Student: Which surface of the target does the binder cover?

Tutor: The target is a single-stranded DNA-binding protein from Bacillales. The minibinder lays its second and third helices across several strands, a short helix and a loop, where hydrophobic side chains sit among charged ones. The structures, and every verdict on whether binding rises, falls or holds, are computed rather than measured.

Student: The target sequence is: MRFERILSHRCTIILTGQKIGETEYGKPIYGELPIENVPCRADQIRRKASVDQYGVDFIIENILFVGPDQQIPSDAKIKHIQDLQGNVVLEGVYSPQNVKPVYSKVRLHHYEITLQKESDSDGKKES

The starting binder is: SPELRREIEELMREFMRLFREALRKPVSPDTRDTIHEVREYVLEAKEAIGDELSAIRFIKIAINILKEIINQ

Predicted structure:
């Protein structure tokens, strides 16, 4: 059984704070390291948020699924979320709001990532 | 949660309806394999994922995949 058939999209994961080199004096240089063409599945999902005296509240979630072997640090960036034909699935740059390991009874099944879209103005995006 | 279990049951009924509809389409062998693999993962999610919200999200994703196949 191959989870990859569920992962019908591709994205780029940008790892931040990575040691990418050193100065001539041995001081580390930190920067970003892209991981391209990561198998994923991205969707906008409407979910019931609460039920109270005012009725049912719904929220819209941008959810990214990745396989059990794909690590996504909480400080990563995610971009270029596309289908296999290169059509845009989710436009823009996202950060993980929550990275949740999802287990079945016998194994880690996948990671479920709630995405927060970043604004063009350096993270002034309300969350 | 009784509400979340009810939602899972509703989603499974919708998923199974779409699964049967997708199987009636004249699709490629690879797409037919995808339809069957999606079903296998959805059944695992319903029965084996202990977090009801995560199961719901996964079944909703699977529904969207089937809708894309049906509408291609």
């Amino acid at each position: 059984m191959r989870f990859e058939r569920i992962l019908s999209h591709r994205c780029t994961i940008i790892l931040t704070g990575q040691k990418i080199g050193e100065t001539e004096y041995g001081k580390p240089i930190y920067g970003e390291l892209p991981i391209e063409n990561v198998p994923c599945r991205a969707d906008q999902i409407r979910r019931k948020a609460s039920v109270d005296q005012y009725g049912v509240d719904f929220i819209i979630e941008n959810i990214l699924f990745v396989g059990p072997d794909q690590q996504i640090p909480s400080d990563a960036k995610i971009k270029h979320i596309q289908d296999l034909q290169g059509n845009v699935v989710l436009e823009g740059v996202y950060s993980p709001q929550n990275v949740k390991p999802v287990y079945s009874k016998v194994r880690l099944h996948h990671y479920e990532i709630t995405l927060q879209k970043e604004s063009d103005s350096d993270g002034k995006k309300e969350s | 949660s009784p509400e979340l279990r009810r939602e899972i049951e509703e989603l499974m009924r919708e998923f199974m309806r779409l699964f049967r509809e997708a199987l009636r389409k004249p699709v490629s062998p690879d797409t037919r394999d995808t339809i069957h693999e999606v079903r296998e993962y959805v059944l695992e999610a319903k029965e084996a994922i202990g977090d009801e919200l995560s199961a719901i999200r996964f079944i909703k994703i699977a529904i969207n995949i089937l809708k894309e196949i049906i509408n291609q």

Mutations are always in the binder. Thr34, in helix 2, only grazes target Arg5. True or false: Thr34Trp strengthens binding.

Tutor: False; predicted binding is essentially unchanged. Tryptophan lies against target Arg5 and Ile6, but binder Glu37 loses its salt bridge to Arg5, perhaps cancelling the gain. The start remains the running best.

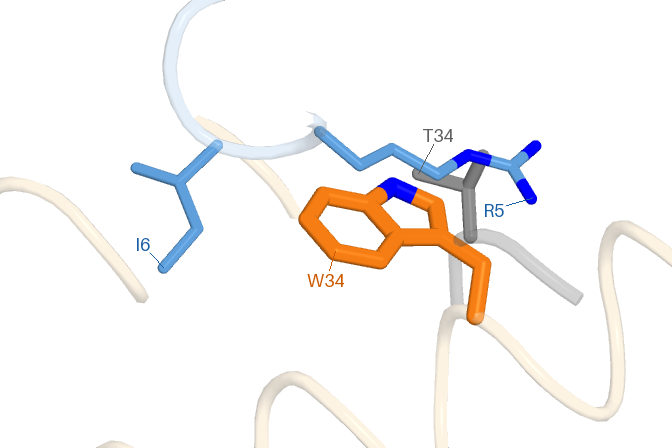
Thr34Trp beside target Arg5 and Ile6, with the old side chain gray, the new one orange and target residues blue. Throughout, dashed lines are the polar contacts of just the one model drawn; some don't hold up in repeat predictions, and the text doesn't count them.

Student: Ile65, in helix 3, rests on target Ile6 and Arg41. Does Ile65Asn make the association less stable?

Tutor: Yes, it is predicted to become less stable. Asparagine still meets Ile6 and hydrogen-bonds to its backbone, but leaves Arg41, which may be the cost.

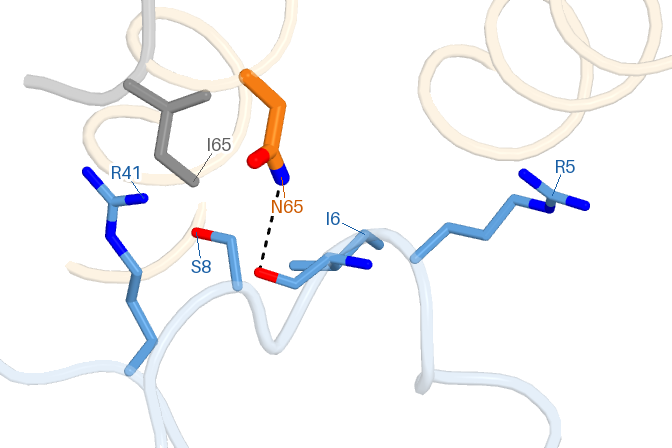
Ile65Asn with target Arg5, Ile6, Ser8 and Arg41.

Student: So Ile65 is still in place. Ala48, in helix 2, touches target Ser104 and shares a backbone hydrogen bond with Lys105, while Ala62, in helix 3, has no lasting partner. Rate Ala48Gly + Ala62Met + Ile65Val: helps, hurts, or neutral?

Tutor: It helps greatly in the prediction and becomes the running best. Gly48 gives up those contacts, Met62 reaches target Ile6, and Val65 keeps target Arg41. Methionine's hydrophobic packing may contribute, but no mutation can be credited alone.

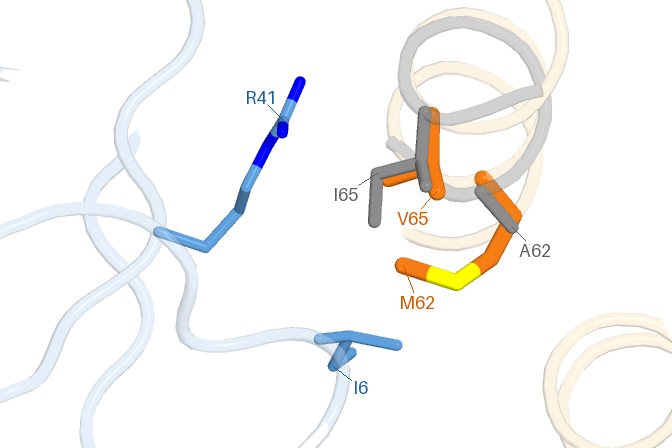
Ile65Val and Ala62Met with target Ile6 and Arg41.

Student: Loop residue Ile49 touches target Val102. In helix 3, Arg57 pairs with target Glu61 and Glu112 and contacts Ile45 and Ile63, while binder Lys60 meets target Ile45, Arg47 and the Arg46 backbone. Would you expect Ile49Val + Arg57Val + Lys60Ala to destabilise the complex?

Tutor: Yes, the modelled complex is destabilised. Val49 shifts to target Ser104, Val57 meets target Ile63, Phe65 and Glu112, and Ala60 hardly reaches Ile45. Losing the lysine's packing and hydrogen bond may matter, though the effects are entangled.

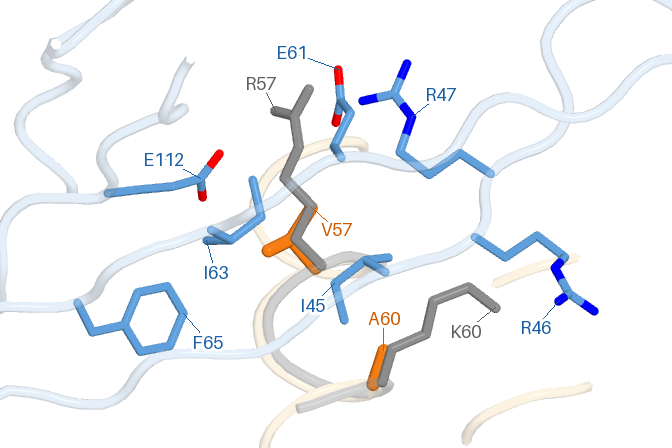
Arg57Val and Lys60Ala with target Ile45, Arg46, Arg47, Glu61, Ile63, Phe65 and Glu112.

Student: Gly50, in the loop, skims target Val102 and Tyr103. Would Gly50Ile strengthen the binder's grip?

Tutor: No, predicted binding stays roughly where it is. Isoleucine only brushes Tyr103, apparently finding little to bury itself against.

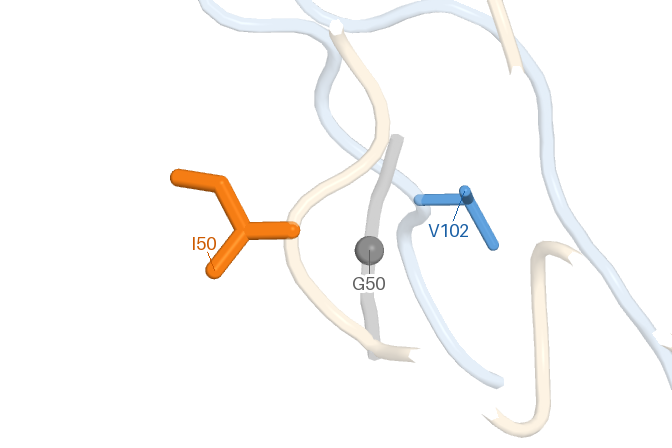
Gly50Ile with target Val102.

Student: Asp30, in helix 2, forms a salt bridge with target Arg5. Would the binder bind better or worse after Asp30Glu?

Tutor: Neither, it is expected to be similar. Glutamate keeps only a faint contact with Arg5, suggesting that this bridge contributes little.

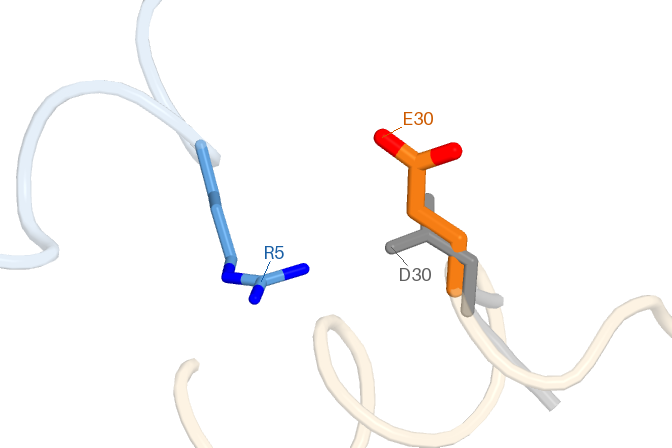
Asp30Glu with target Arg5.

Student: Glu68, in helix 3, pairs with target Arg41 but lies near the like-charged Asp43. True or false: Glu68Arg strengthens binding.

Tutor: False; computed binding gets weaker. Arginine puts a positive charge beside Arg41, probably turning attraction into repulsion.

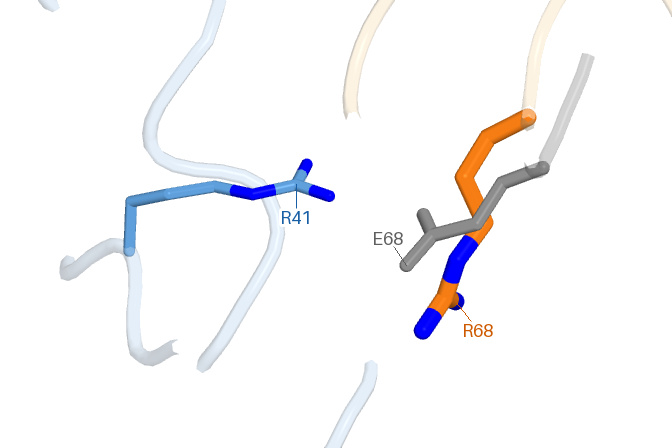
Glu68Arg with target Arg41.

Student: Ser54, in helix 3, hydrogen-bonds to target Lys100 and Glu112. Does Ser54Lys make the association less stable?

Tutor: Yes, predicted stability falls. Lysine merely skims target Pro101, Val102 and Glu112. Both hydrogen bonds go, as does binder Asp51's salt bridge to Lys100, so a long cation seems to disrupt this polar cluster.

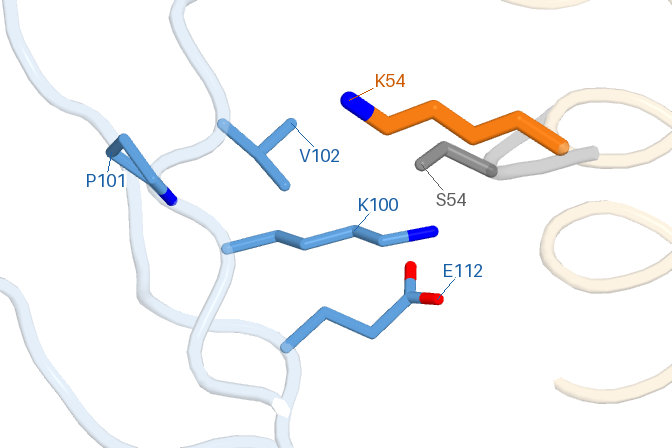
Ser54Lys with target Lys100, Pro101, Val102 and Glu112.

Student: Binder Arg57 has its bridges to target Glu61 and Glu112, but also neighbours the positive Arg47 and Lys100. How would you rate Arg57Ala: helps, hurts, or neutral?

Tutor: Neutral, by prediction. Alanine scarcely reaches target Ile45, Phe65 and Glu112. Relief from repulsion may offset the lost bridges.

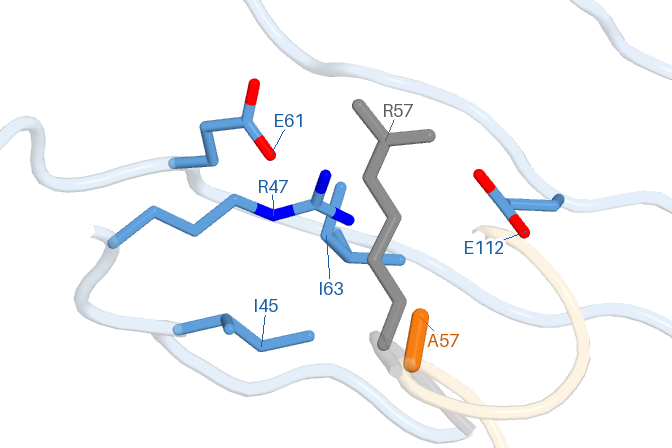
Arg57Ala with target Ile45, Arg47, Glu61, Ile63 and Glu112.

Student: Tyr41, in helix 2, lies on target Phe3 and Ile6 and hydrogen-bonds to the backbone of Arg2 and Phe3. Would you expect Tyr41Ser to destabilise the complex?

Tutor: No, the complex is predicted to be stabilised, and this becomes the running best. Serine only grazes Phe3 and Ile6, while binder Asp33 replaces Glu37 in bridging to target Arg5. The contacts don't readily explain the gain; perhaps the helix settles better without the ring.

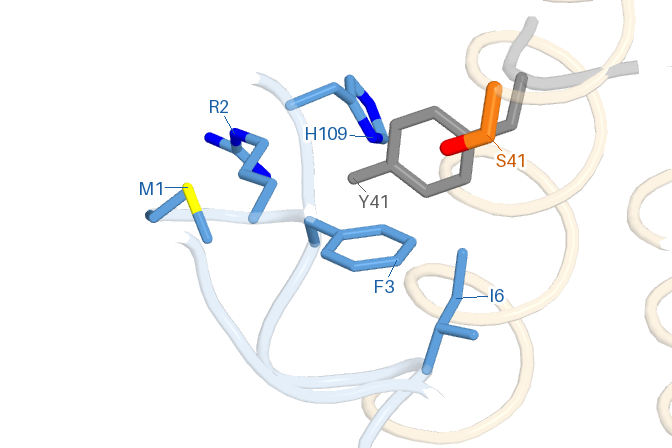
Tyr41Ser with target Met1, Arg2, Phe3, Ile6 and His109.

Student: Thr34 still grazes target Arg5. In helix 3, Phe58 nestles among target Phe3, Phe65, His109 and His110, and Ile61 contacts target Arg41, Asp43, Ile63 and Phe65. Would Thr34Trp + Phe58Gln + Ile61Tyr strengthen the grip?

Tutor: No, the predicted grip is far weaker, and the binder's placement is too uncertain to describe contacts. Since Thr34Trp alone is neutral in the starting design, suspicion falls on removing the aromatic ring at 58, crowding position 61, or both.

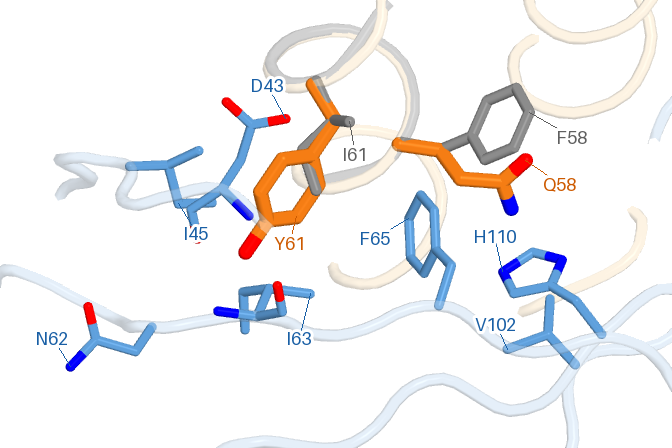
Ile61Tyr and Phe58Gln, overlaid on the earlier design's pose, with target Asp43, Ile45, Ile63, Phe65 and His110.

Student: Gly50 now shares a backbone hydrogen bond with target Tyr103. Would binding be better or worse after Gly50Asp?

Tutor: Far worse, according to the prediction. Aspartate hardly contacts Tyr103, the bond disappears, and binder Leu53 and Lys60 leave target Arg47. Isoleucine is tolerated here in an earlier design, so charge may matter more than simply gaining a side chain.

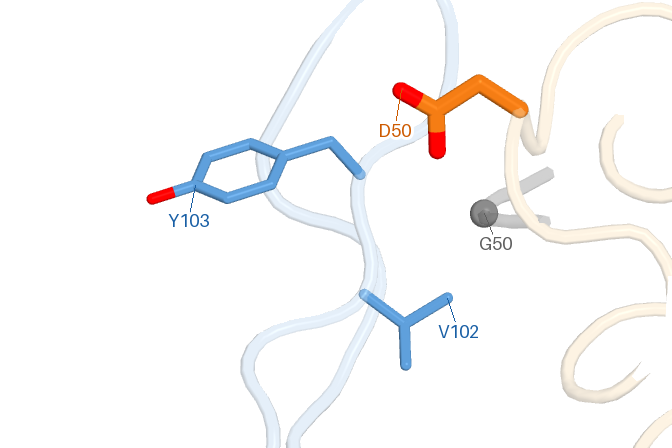
Gly50Asp with target Val102 and Tyr103.

Student: Binder Ile61 still sits against target Arg41, Asp43, Ile63 and Phe65. True or false: Ile61Ala strengthens binding.

Tutor: True, predicted binding improves, making this the running best. Alanine keeps Asp43 and Phe65. Elsewhere, binder Glu44 gains a salt bridge to target Arg107, and binder Ser41's backbone hydrogen-bonds to target His109. Less bulk may let both helices seat more comfortably.

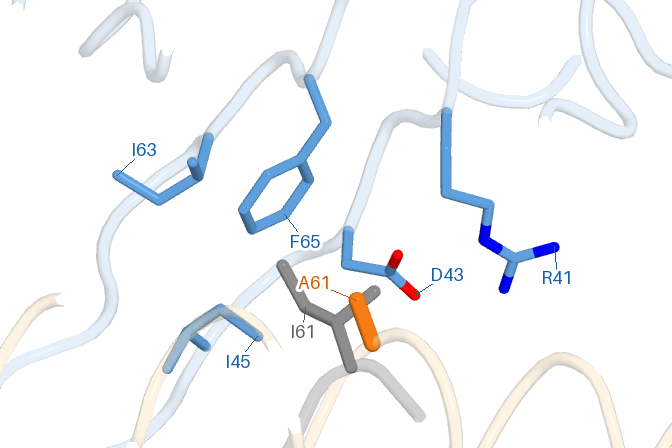
Ile61Ala with target Arg41, Asp43, Ile45, Ile63 and Phe65.

Student: Ala45, in helix 2, touches target His109; Ala55, in helix 3, has no regular partner; and Ala61 has the contacts you describe. Does Ala45Leu + Ala55Leu + Ala61Ser make the association less stable?

Tutor: No, computed stability is about the same. Leu45 adds target Ser104, Leu55 stays unengaged, and Ser61 hydrogen-bonds to target Asp43. Binder Ser41, Glu44 and Phe58 lose contacts with His109, possibly balancing those gains.

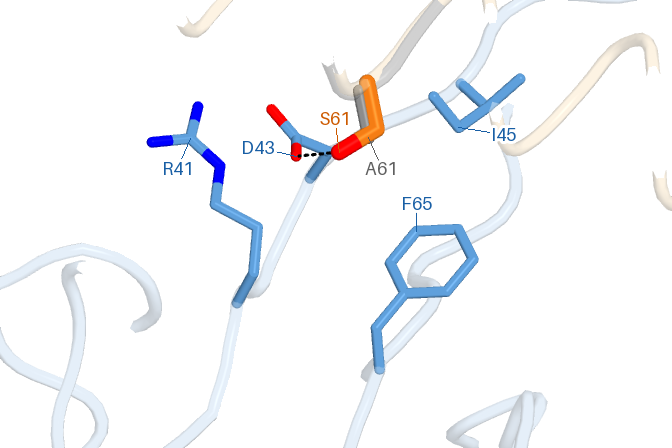
Ala61Ser with target Arg41, Asp43, Ile45 and Phe65.

Student: Glu44, in helix 2, hydrogen-bonds to target Ser104, leans on His109 and pairs with Arg107. Does Glu44Ala help, hurt, or come out neutral?

Tutor: Neutral in the model. Alanine just brushes Ser104 and His109. Glutamate's polar contacts may only repay the cost of taking it out of water.

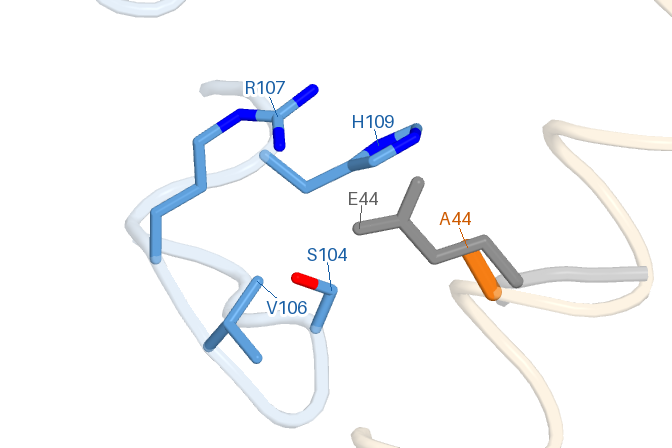
Glu44Ala with target Ser104, Val106, Arg107 and His109.

Student: Val65 rests against target Arg41. Would you expect Val65Thr to destabilise the complex?

Tutor: No, stability is expected to hold. Threonine hydrogen-bonds to Arg41. Unlike asparagine, it preserves that partner and the beta-branched shape of valine and isoleucine, which may explain the tolerance.

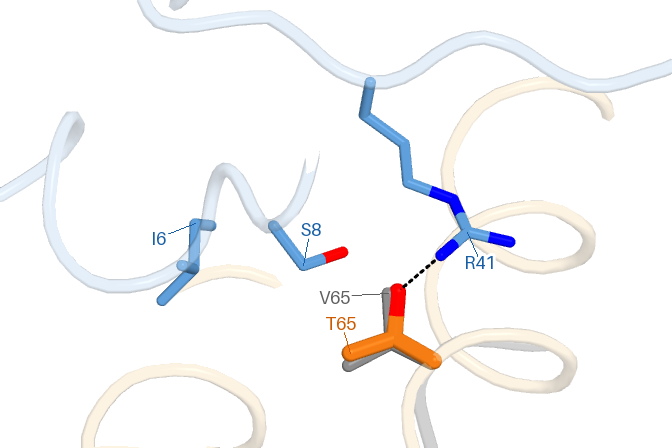
Val65Thr with target Ile6, Ser8 and Arg41.

Student: Loop residue Ile49 now only skims target Tyr103 and Ser104. Would Ile49Phe tighten the grip?

Tutor: No, modelled binding hardly moves. The ring lies against target Val102, Ser104, His109 and His110, and the contacts don't explain why that brings no benefit.

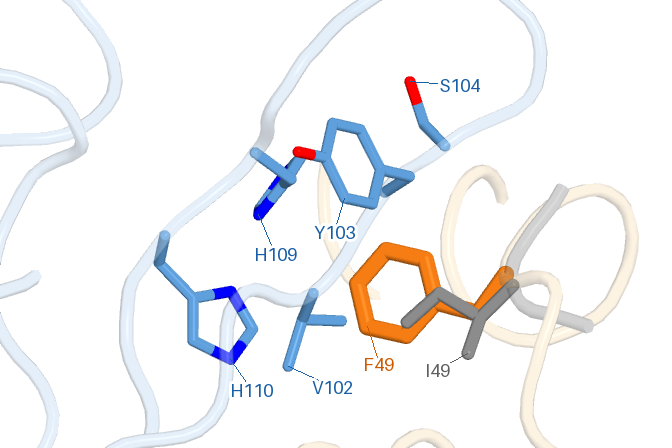
Ile49Phe with target Val102, Tyr103, Ser104, His109 and His110.

Student: Glu68 still pairs with target Arg41. Would the binder bind better or worse after Glu68Asp?

Tutor: Neither, the prediction is similar. Aspartate keeps the salt bridge. Taken with the arginine variant, this suggests that charge matters more here than length.

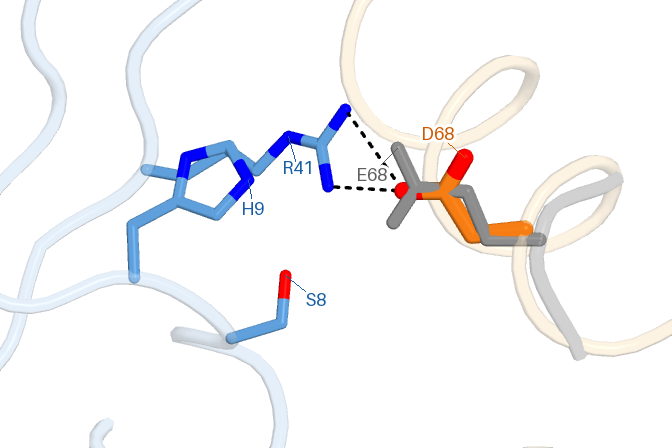
Glu68Asp with target Ser8, His9 and Arg41.

Student: Ala61 sits against target Asp43 and Phe65. True or false: Ala61Trp strengthens binding.

Tutor: False; predicted binding gets far weaker. Tryptophan reaches target Phe3, Ile6, Leu7, Arg41 and Phe65, but binder Glu37 and Val38 lose Ile6, and Ser41 loses its bond to target His109. The large ring probably wedges helix 2 away.

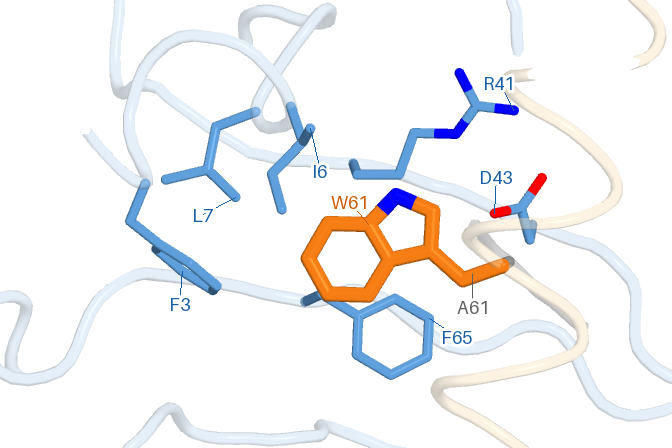
Ala61Trp with target Phe3, Ile6, Leu7, Arg41, Asp43 and Phe65.

Student: Which variant is best overall?

Tutor: The one carrying Tyr41Ser + Ala48Gly + Ile61Ala + Ala62Met + Ile65Val. It is predicted to bind far better than the start, with a confidently modelled interface.

Its sequence is: SPELRREIEELMREFMRLFREALRKPVSPDTRDTIHEVRESVLEAKEGIGDELSAIRFIKAMINVLKEIINQ

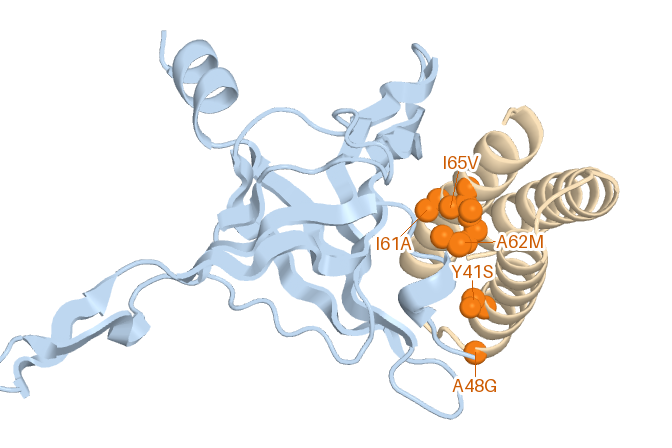
The final complex, with the target pale blue, the binder pale orange and side chains that differ from the start as orange spheres.

Student: So what does this target want from a binder?

Tutor: The predictions favor a hydrophobic centre, with binder Phe58 among target Phe3, Ile6, Phe65, His109 and His110, and binder Met62 on Ile6, although neither position is tested alone. Nearby they favor small side chains: alanine at binder position 61 and serine at 41.

Around that centre, they favor serine at 54 for target Lys100 and Glu112, and a beta-branched residue at 65 and an acid at 68, both facing target Arg41. Binder Lys60 may be worth keeping, while positions 30, 34, 44, 49 and 57 tolerate the single mutations tried.

They argue against bulk at binder position 61, aspartate at 50, lysine at 54, asparagine at 65 and arginine at 68. On this surface, leaving room for both helices appears to count for more than adding contacts.